# Substitutions in a Minibinder Against a WYL Domain-Containing Protein

The target is a WYL domain-containing protein from the Parcubacteria group.

Target sequence: MNNEQILIEAIDNRRLVNFSYENQPIRRAAPHAIYISTAGNKNLDAYQFDGYSQSGNLPDWRNFLLDKIQSLEISTENFEIARGYKSHSPKYNRSIHKI

Starting binder, a 91-residue minibinder: MEKVIELIEKKPSEIPGRTSDRLTDLVFAYQAASRRGDTAAARRYERQAMRILRRFQRRNRRRIRRQLRAARRAGLGPGSPEVQRLEAALQ

Backbone model:
């Protein structure tokens, strides 16, 4: 399965995911929305709980390019919709799949 | 407004979620005001977004400089991957 299909499953079942981004150490996050950005790229908005972060400001929202996500695995852990998720935001006008 | 859009589209941006949300709202408000021809409103939204952007950039540079000082105090040299990453982030 490709990243998009795995993330759709994780979103539907409210499962956390583990993944590497751009060969960096593993991140653990709650995927909420897959969408086409203004720039035309497939993005994931996820609430990251721990793992690698340049800023170290976790937990917090992060956005990722789908094609840079590596070693993506669905966790057995579930999540509740994270605080601050704005499902009606215009940035999701071209959603592929979202909560 | 172009600089604001570049910042919120950078991946992964590492911008705090609340800051990213505020900038996103201002970008869309700016675009809506521009479409209706309300140049005064568009300028106000742009000024608000630029103030937030400049504040974030200042705080971010301060954080990076602290991390760089800490790495150098711990003995990491200019060839280390961490020091190189931090120096690049200041540019």
């Amino acid at each position: 399965m490709n990243n998009e299909q795995i993330l759709i499953e994780a979103i539907d079942n409210r499962r956390l995911v583990n993944f590497s981004y751009e060969n960096q150490p593993i991140r653990r996050a709650a995927p909420h929305a897959i969408y086409i950005s203004t720039a035309g790229n497939k993005n994931l908005d996820a609430y990251q709980f721990d793992g690698y972060s340049q800023s170290g400001n976790l937990p917090d929202w992060r956005n990722f390019l789908l094609d840079k996500i590596q070693s993506l695995e669905i966790s057995t852990e579930n999540f509740e919709i994270a605080r601050g998720y704005k499902s009606h935001s215009p940035k999701y006008n071209r959603s592929i799949h979202k909560i | 407004m172009e600089k604001v859009i570049e910042l919120i589209e950078k991946k992964p941006s590492e911008i705090p979620g609340r800051t990213s949300d505020r900038l996103t709202d201002l970008v869309f408000a700016y675009q809506a005001a521009s479409r209706r021809g309300d140049t005064a409103a568009a300028r106000r939204y742009e000024r608000q977004a630029m103030r937030i952007l400049r504040r974030f950039q200042r705080r971010n540079r301060r954080r990076i400089r602290r991390q760089l000082r800490a790495a150098r105090r711990a003995g990491l040299g200019p060839g280390s991957p961490e020091v190189q990453r931090l120096e690049a982030a200041l540019q």

The structures and binding outcomes described here were all computed from predicted models, and none has been measured.

## Trial 1: glutamate 9 to glutamine and alanine 89 to asparagine

The first variant carried two substitutions in the binder, glutamate 9 to glutamine in helix 1 and alanine 89 to asparagine in helix 4, and its predicted affinity decreased. In the starting design, Glu9 made only marginal contact with target residues Ser37, Thr38, Ala39 and Asn43, while Ala89 just reached target Gln54. The variant was not placed reliably on the target, so its new contacts cannot be read. Such slight starting contacts do not explain the loss, nor can it be assigned to either substitution. The starting design remained the incumbent.

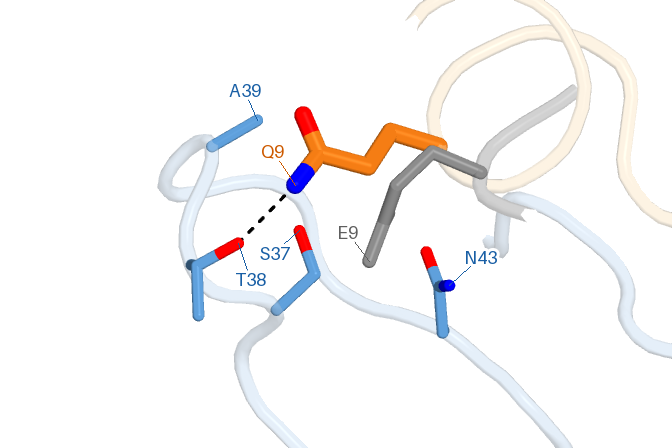
Glutamate 9 to glutamine near target Ser37, Thr38, Ala39 and Asn43, with the old side chain gray, the new one orange and the target blue. Only one of the repeated predictions is pictured each time, with dashes for its possible hydrogen bonds; a bond that most other predictions lack is treated as absent in the text.

## Trial 2: serine 13 to lysine and glutamate 14 to isoleucine

This variant changed two neighbors in the binder's first loop, serine 13 to lysine and glutamate 14 to isoleucine; computed binding went down sharply. Ser13 had touched target Asn63 only lightly. Glu14 had done far more: it formed salt bridges with target Arg27 and Arg62, hydrogen-bonded to Ser53 and Ser55 and to the backbone of Gln54 and Ser55, and packed against Gln54. No dependable placement emerged for the variant. Isoleucine carries no charge to pair with the arginines, which probably contributed, though the share due to Lys13 is unresolved. The incumbent was kept.

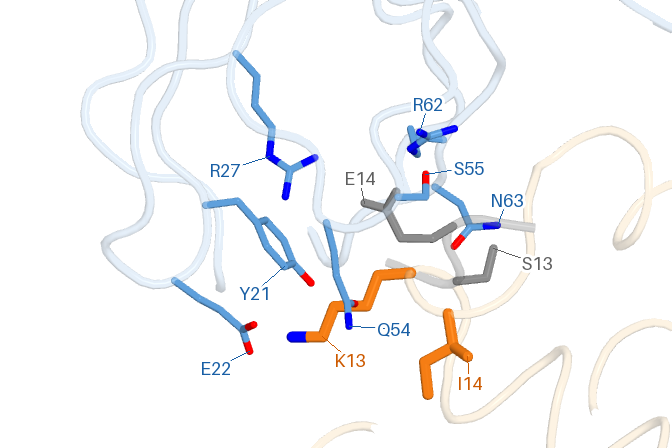
Serine 13 to lysine and glutamate 14 to isoleucine, laid onto the earlier design's pose, with target Tyr21, Glu22, Arg27, Gln54, Ser55, Arg62 and Asn63.

## Trial 3: proline 12 to glycine and serine 20 to arginine

Here proline 12 in the loop became glycine and serine 20 in helix 2 became arginine, and predicted affinity rose by a large margin. Pro12 had packed against target Phe64; Gly12 instead formed a backbone-to-backbone hydrogen bond with target Asn63. Ser20 had no steady contact, whereas Arg20 formed a salt bridge with target Asp45 and both hydrogen-bonded to and packed against Asn63, despite lying near the like-charged Lys91. Elsewhere, binder Ile5 now packed on target Thr38 and Ala39, and binder Glu9 gained a hydrogen bond to Asn41. Arginine's positive charge suits Asp45, a plausible part of the gain, but the two substitutions were not separated. Both were carried forward in a new incumbent.

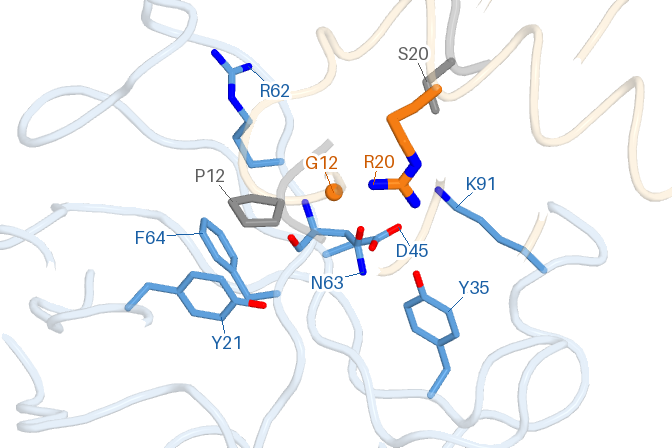
Proline 12 to glycine and serine 20 to arginine, with target Tyr21, Tyr35, Asp45, Arg62, Asn63, Phe64 and Lys91.

## Trial 4: glutamate 9 to asparagine and proline 16 to leucine

Glutamate 9 to asparagine in helix 1, paired with proline 16 to leucine in the loop, was predicted to be strongly deleterious. In the incumbent, Glu9 hydrogen-bonded to target Ser37, Asn41 and Asn43 and packed on Asn41 and Leu65. Pro16 had only slight contact with target Asp60, Trp61 and Arg62. The model gave no trustworthy position for the variant. Asparagine is shorter than glutamate and may not reach the same partners, but the leucine could equally be responsible. Neither substitution was retained.

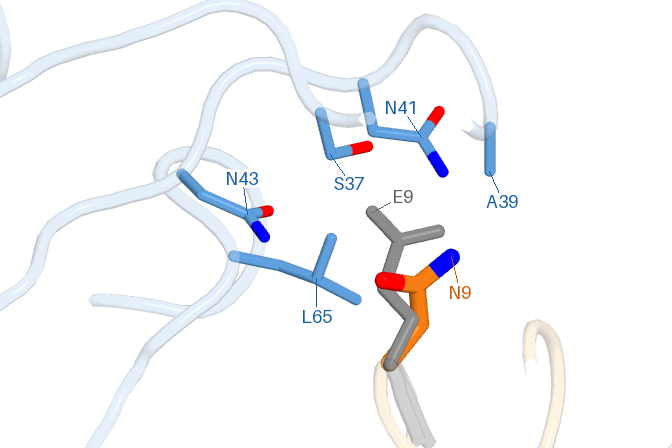
Glutamate 9 to asparagine, with target Ser37, Ala39, Asn41, Asn43 and Leu65.

## Trial 5: glutamate 14 to glutamine

A single substitution, glutamate 14 to glutamine, lowered the predicted affinity. In the incumbent, Glu14 formed a salt bridge with target Arg27, hydrogen-bonded to Ser53 and Ser55 and to the backbone of Gln54 and Ser55, and packed on all three of those loop residues. Its own backbone also hydrogen-bonded to Ser55. Gln14 kept that backbone bond, but its side chain was left with a hydrogen bond and packing at Gln54 alone. Because glutamine is close to glutamate in size but neutral, the missing charge is the likeliest reason. Some contacts shifted elsewhere too, including the loss of the hydrogen bond from binder Asn60 to target Gln54. Glu14 stayed in the incumbent.

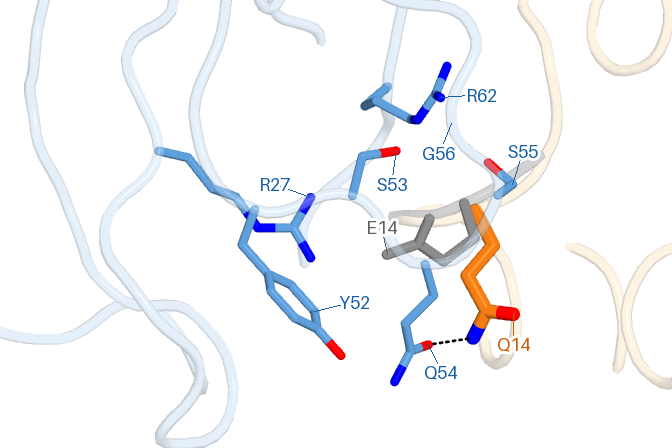
Glutamate 14 to glutamine, with target Arg27, Tyr52, Ser53, Gln54, Ser55, Gly56 and Arg62.

## Trial 6: serine 13 to tryptophan and phenylalanine 28 to leucine

With serine 13 to tryptophan in the loop and phenylalanine 28 to leucine in helix 2, computed binding dropped severely. Ser13 had packed on target Tyr21 and Phe64, while its backbone hydrogen-bonded to Arg27, Arg62 and Asn63. Phe28 had packed on target Pro90 and Lys91. The variant's pose was too uncertain to show what replaced these contacts. Tryptophan is much larger than serine and may not fit a position so closely engaged through its backbone; this pair alone cannot settle the point. The incumbent was unchanged.

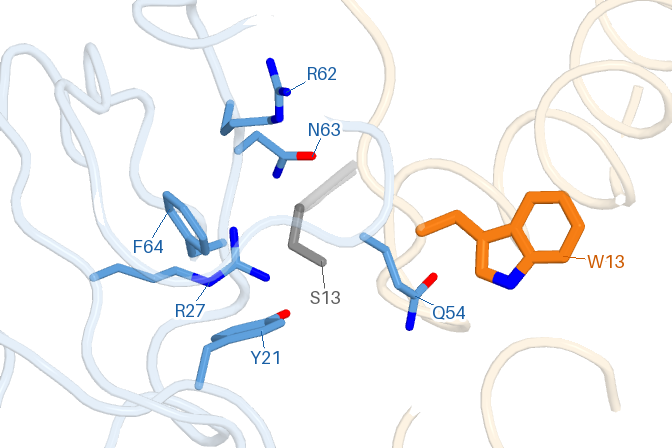
Serine 13 to tryptophan, laid onto the earlier design's pose, with target Tyr21, Arg27, Gln54, Arg62, Asn63 and Phe64.

## Trial 7: glutamate 14 to serine

Glutamate 14 to serine, tested alone, was predicted to be deleterious. Of the many contacts made by Glu14, only the backbone hydrogen bond to target Ser55 survived; the salt bridge with Arg27, the side-chain hydrogen bonds and the packing on Ser53, Gln54 and Ser55 all disappeared. A new contact between binder Arg85 and target Gln24 did not make up for them. Serine is both shorter than glutamate and uncharged, which probably accounts for the loss. The incumbent kept its glutamate.

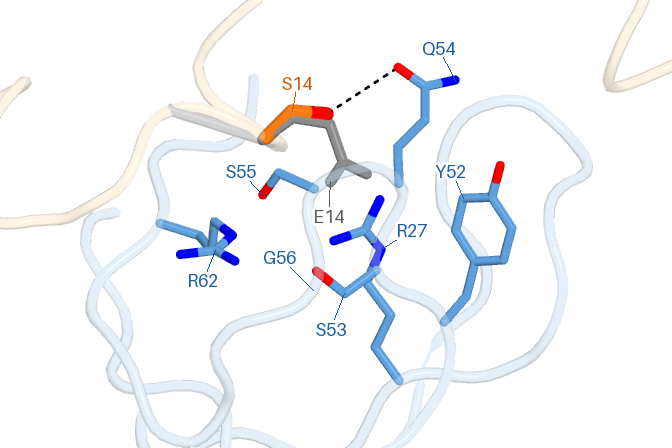
Glutamate 14 to serine, with target Arg27, Tyr52, Ser53, Gln54, Ser55, Gly56 and Arg62.

## Trial 8: phenylalanine 28 to leucine

Phenylalanine 28 to leucine, now on its own, left predicted affinity about the same. Phe28 packed on target Pro90 and Lys91, and Leu28 held on to Pro90 only. Binder Asp21 also lost its packing on target Lys86. Leucine is still hydrophobic, which may be enough beside a proline. Since this substitution was nearly neutral alone, tryptophan 13 becomes the likelier source of the sharp drop in trial 6. With no clear gain, Phe28 was retained.

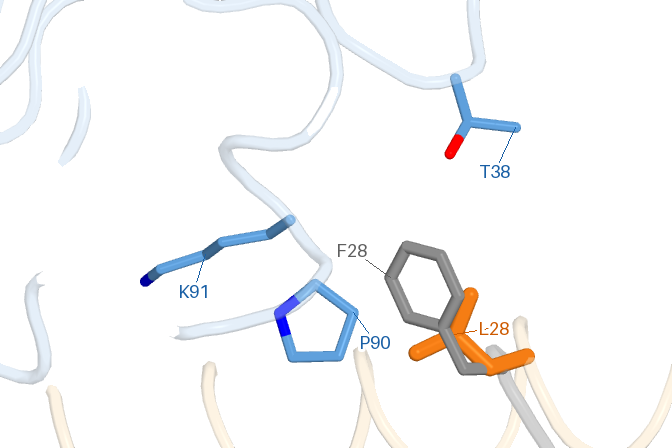
Phenylalanine 28 to leucine, with target Thr38, Pro90 and Lys91.

## Trial 9: aspartate 21 to alanine

Replacing aspartate 21 in helix 2 with alanine was predicted to be neutral. Asp21 had packed on target Lys86 and formed a salt bridge with it; Ala21 had no steady contact with the target. In the same model, binder Glu14 gained a salt bridge with target Arg62, which may have offset the loss. A salt bridge visible in a model, then, need not contribute much to the predicted outcome. The incumbent retained Asp21.

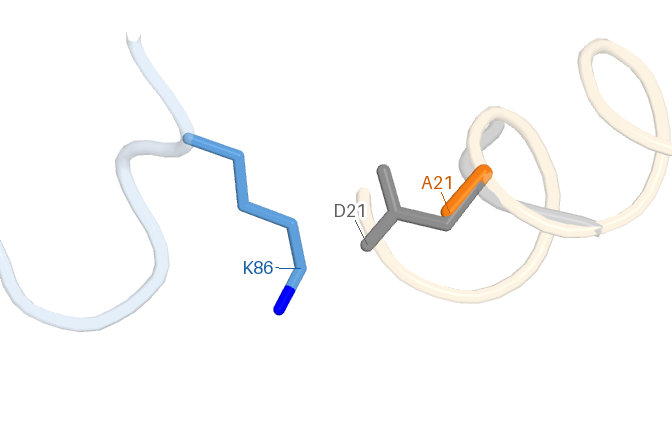
Aspartate 21 to alanine, with target Lys86.

## Trial 10: valine 27 to leucine and phenylalanine 28 to tyrosine

Two adjacent substitutions in helix 2, valine 27 to leucine and phenylalanine 28 to tyrosine, produced little change in computed binding. Val27 had made slight contact with target Thr38, and the larger Leu27 packed on it. Tyr28 preserved the packing on target Pro90 and Lys91 and added a hydrogen bond to the backbone of Pro90. These extra contacts brought no clear predicted benefit, and the contacts do not show why. The incumbent carried on as before.

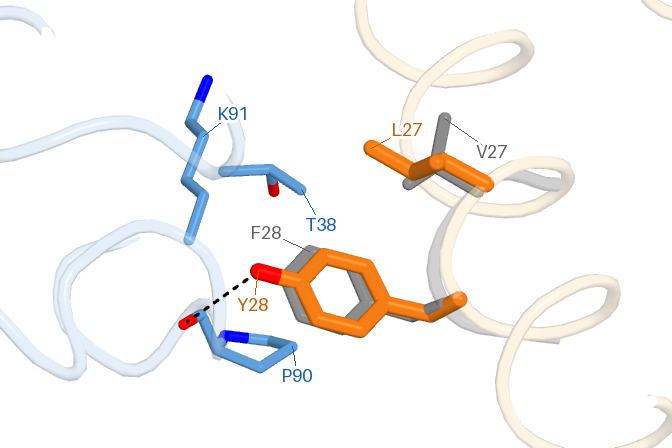
Valine 27 to leucine and phenylalanine 28 to tyrosine, with target Thr38, Pro90 and Lys91.

## Trial 11: glycine 17 to alanine and valine 27 to histidine

Glycine 17 to alanine and valine 27 to histidine, both in helix 2, together left predicted affinity essentially level. Ala17 kept the backbone hydrogen bond to target Asp60 and added packing on Trp61, while His27 packed on Thr38. Binder Glu14 also gained a salt bridge with target Arg62. Against this, binder Ile5 lost its packing on Ala39, Asp21 on Lys86 and Thr24 on Lys91. The gains and losses may have roughly cancelled. Neither substitution was adopted.

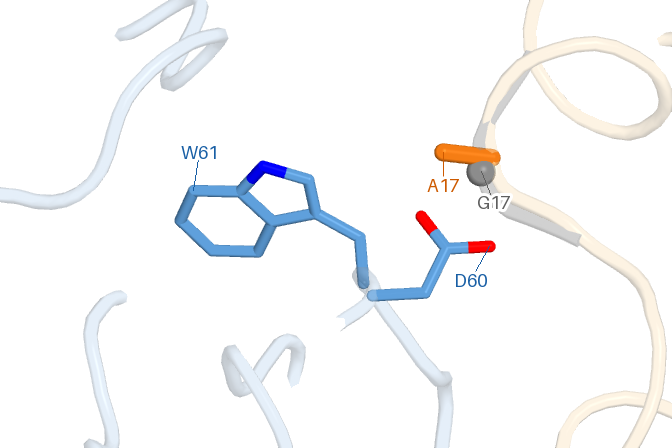
Glycine 17 to alanine, with target Asp60 and Trp61.

## Trial 12: asparagine 60 to phenylalanine

Asparagine 60 to phenylalanine, a single substitution in helix 3, increased predicted affinity. Asn60 had hydrogen-bonded to target Gln54. Phe60 gave up that bond and packed on Gln54 and Ser55 instead, while the side chain of binder Gln67 gained a hydrogen bond to the backbone of Gln54. The larger aromatic side chain probably covers more of this loop than asparagine did. Phe60 joined Gly12 and Arg20 in the new incumbent.

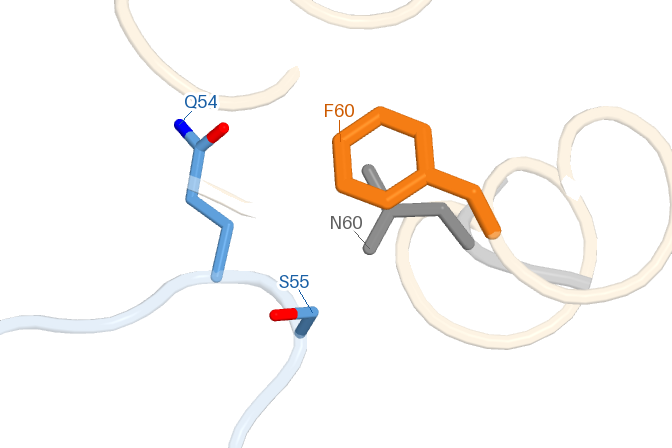
Asparagine 60 to phenylalanine, with target Gln54 and Ser55.

## Trial 13: arginine 63 to leucine

Arginine 63 to leucine, also in helix 3, was predicted to be neutral. The arginine side chain had hydrogen-bonded to the backbone of target Gln54 and Ser55 and packed on Ser55. Leu63 lost the hydrogen bonds but kept the packing, which may be the more important part of this contact. Arg63 remained in the incumbent.

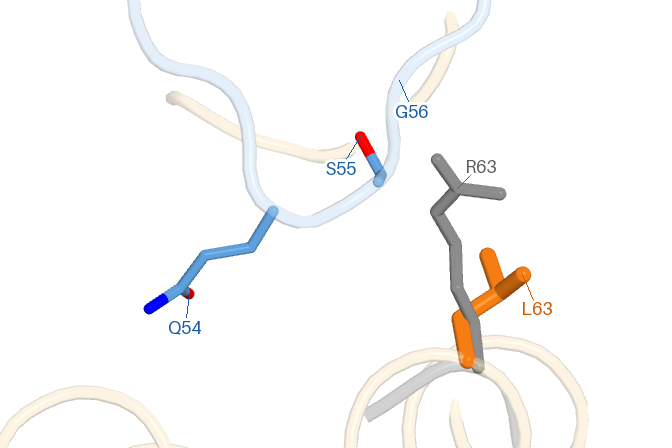
Arginine 63 to leucine, with target Gln54, Ser55 and Gly56.

## Trial 14: glutamate 14 to leucine and isoleucine 15 to aspartate

The loop substitutions glutamate 14 to leucine and isoleucine 15 to aspartate cut predicted affinity heavily. Glu14 still held its salt bridge with target Arg27 and its hydrogen bonds and packing along Ser53, Gln54 and Ser55. Ile15 made only slight contact with target Trp61 and Arg62. No reliable pose was obtained for the variant. Leucine cannot supply the negative charge facing Arg27, a likely factor, although Asp15 may also have done harm. The incumbent was not altered.

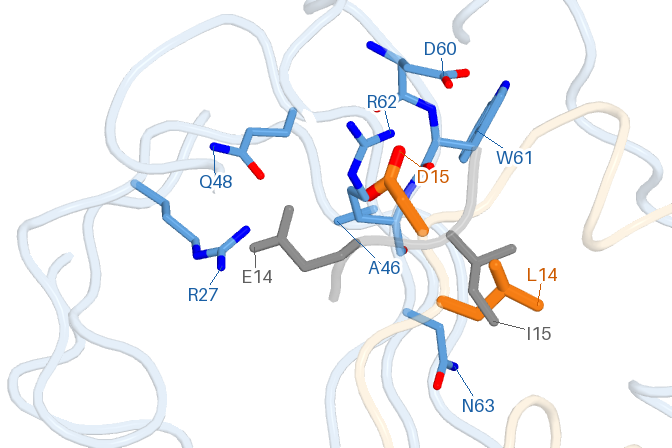
Glutamate 14 to leucine and isoleucine 15 to aspartate, laid onto the earlier design's pose, with target Arg27, Ala46, Gln48, Asp60, Trp61, Arg62 and Asn63.

## Trial 15: glutamate 9 to isoleucine

Glutamate 9 to isoleucine had almost no effect on predicted affinity. Glu9 had hydrogen-bonded to target Ser37 and Asn41 and packed on Asn41 and Leu65; Ile9 packed on Leu65 alone. Binder Ile5 also lost its packing on Thr38, and Asp21 its packing on Lys86. Hydrophobic contact with Leu65 may have compensated for the lost polar contacts. The incumbent kept Glu9.

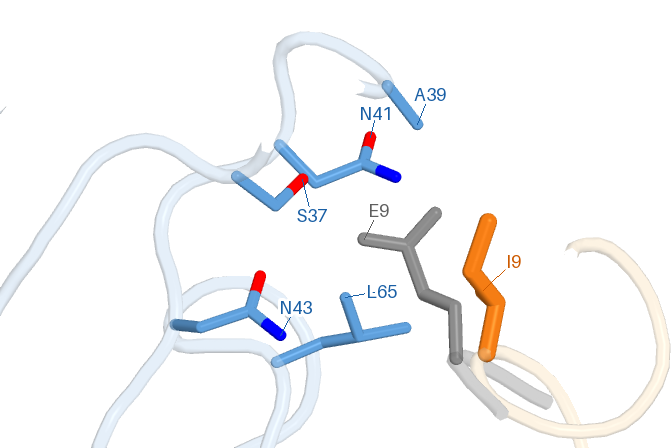
Glutamate 9 to isoleucine, with target Ser37, Ala39, Asn41, Asn43 and Leu65.

## Trial 16: glycine 12 to arginine and glutamine 67 to phenylalanine

Glycine 12 to arginine in the loop and glutamine 67 to phenylalanine in helix 3 together reduced computed binding. Arg12 hydrogen-bonded to target Asn63 and packed on Asn63, Phe64 and Leu65, but the backbone-to-backbone bond made by Gly12 was gone. Phe67 lost the hydrogen bond to the backbone of Gln54 and made only faint contact with Ser53 and Gln54. Binder Glu9 also lost its hydrogen bonds to Ser37 and Asn41. Added bulk may have disturbed the neighboring contacts, but the pair does not show which substitution mattered more. Gly12 and Gln67 stayed.

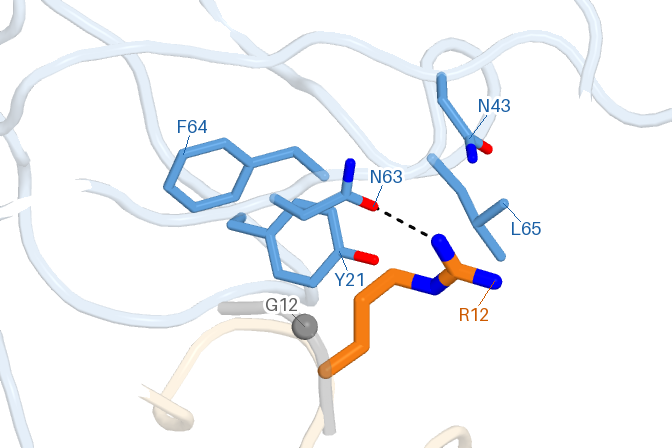
Glycine 12 to arginine, with target Tyr21, Asn43, Asn63, Phe64 and Leu65.

## Trial 17: glutamate 14 to threonine and isoleucine 64 to histidine

Glutamate 14 to threonine, combined with isoleucine 64 to histidine in helix 3, was predicted to be highly deleterious. Thr14 hydrogen-bonded to target Gln54, packed on Gln54 and Ser55, and kept the backbone bond to Ser55, but it had no salt bridge with Arg27. His64 packed on Gln54 much as Ile64 had. Binder Arg63 and Gln67 both lost hydrogen bonds to the backbone of Gln54. The absent charge at position 14 probably contributed; the effect of His64 was not isolated. The incumbent held.

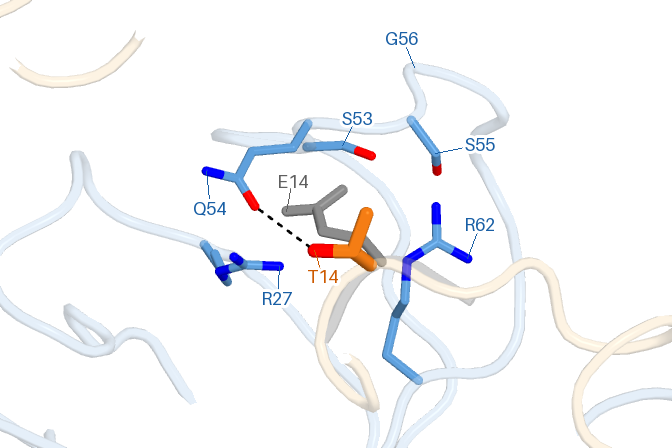
Glutamate 14 to threonine, with target Arg27, Ser53, Gln54, Ser55, Gly56 and Arg62.

## Trial 18: glutamate 14 to tyrosine and phenylalanine 60 to leucine

Glutamate 14 to tyrosine and phenylalanine 60 to leucine together caused a large fall in predicted affinity. Tyr14 hydrogen-bonded to target Gln24, packed on Gln54 and kept the backbone bond to Ser55, but the salt bridge with Arg27 was lost. Leu60 still packed on Gln54 and Ser55. Tyrosine's size does not replace glutamate's charge, a likely part of the explanation, though the contribution of Leu60 remains open. Neither substitution was accepted.

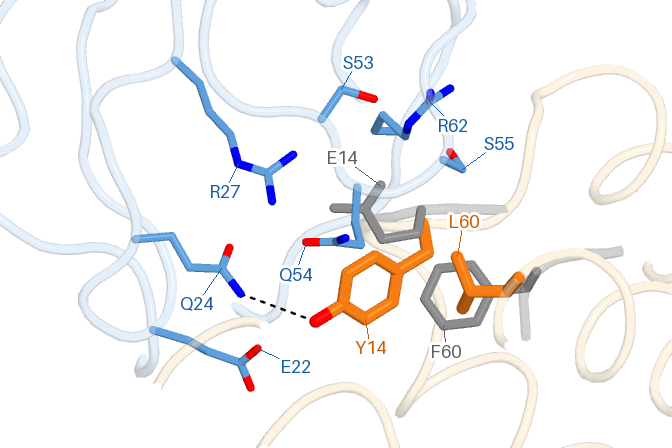
Glutamate 14 to tyrosine and phenylalanine 60 to leucine, with target Glu22, Gln24, Arg27, Ser53, Gln54, Ser55 and Arg62.

## The resulting design

The best design overall was the incumbent from trial 12, which differs from the starting binder by proline 12 to glycine, serine 20 to arginine and asparagine 60 to phenylalanine. Its predicted affinity is far higher than that of the start, and its modelled interface is confident.

Final binder sequence: MEKVIELIEKKGSEIPGRTRDRLTDLVFAYQAASRRGDTAAARRYERQAMRILRRFQRRFRRRIRRQLRAARRAGLGPGSPEVQRLEAALQ

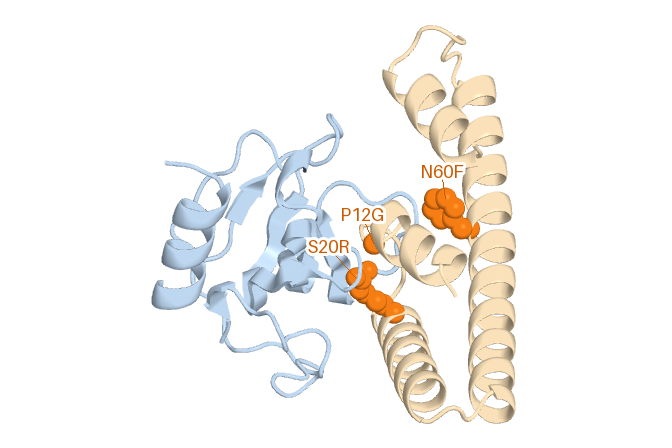
The whole final complex, with the target pale blue, the binder pale orange and the side chains that differ from the start shown as orange spheres.

## What this target wants from a binder

The predictions favor, above all, a glutamate at binder position 14, facing target Arg27 and the loop of Ser53, Gln54 and Ser55. Every replacement tried there came with a predicted loss. Glutamine and serine did so alone; isoleucine, leucine, threonine and tyrosine did so alongside other substitutions. A negative charge with enough reach appears to be needed, and neither neutral polarity nor added bulk stood in for it.

Beside it, the predictions favor a small residue at position 13, where serine packs on target Tyr21 and Phe64 and its backbone bonds to Arg27, Arg62 and Asn63. Lysine and tryptophan both accompanied large losses, though never alone. Glycine at 12 and arginine at 20 arrived together with a large gain, so their separate worth is unknown. Arg20's salt bridge with Asp45 is also absent from the final model, where its contacts are with Asn63.

On helix 3, an aromatic side chain at position 60 is favored for covering Gln54 and Ser55, the clearest single improvement. Position 63 seems to need packing on Ser55 more than hydrogen bonds.

Other positions look more forgiving. Position 28 accepted leucine alone, and tyrosine in a pair, against Pro90 and Lys91. Position 21 did without its salt bridge to Lys86. Position 9 tolerated isoleucine beside Leu65, whereas glutamine and asparagine appeared only in pairs that lost predicted affinity. The predictions therefore favor protecting the charged and closely packed loop first, then adding hydrophobic cover over Gln54 and Ser55, and not counting every extra contact as a gain.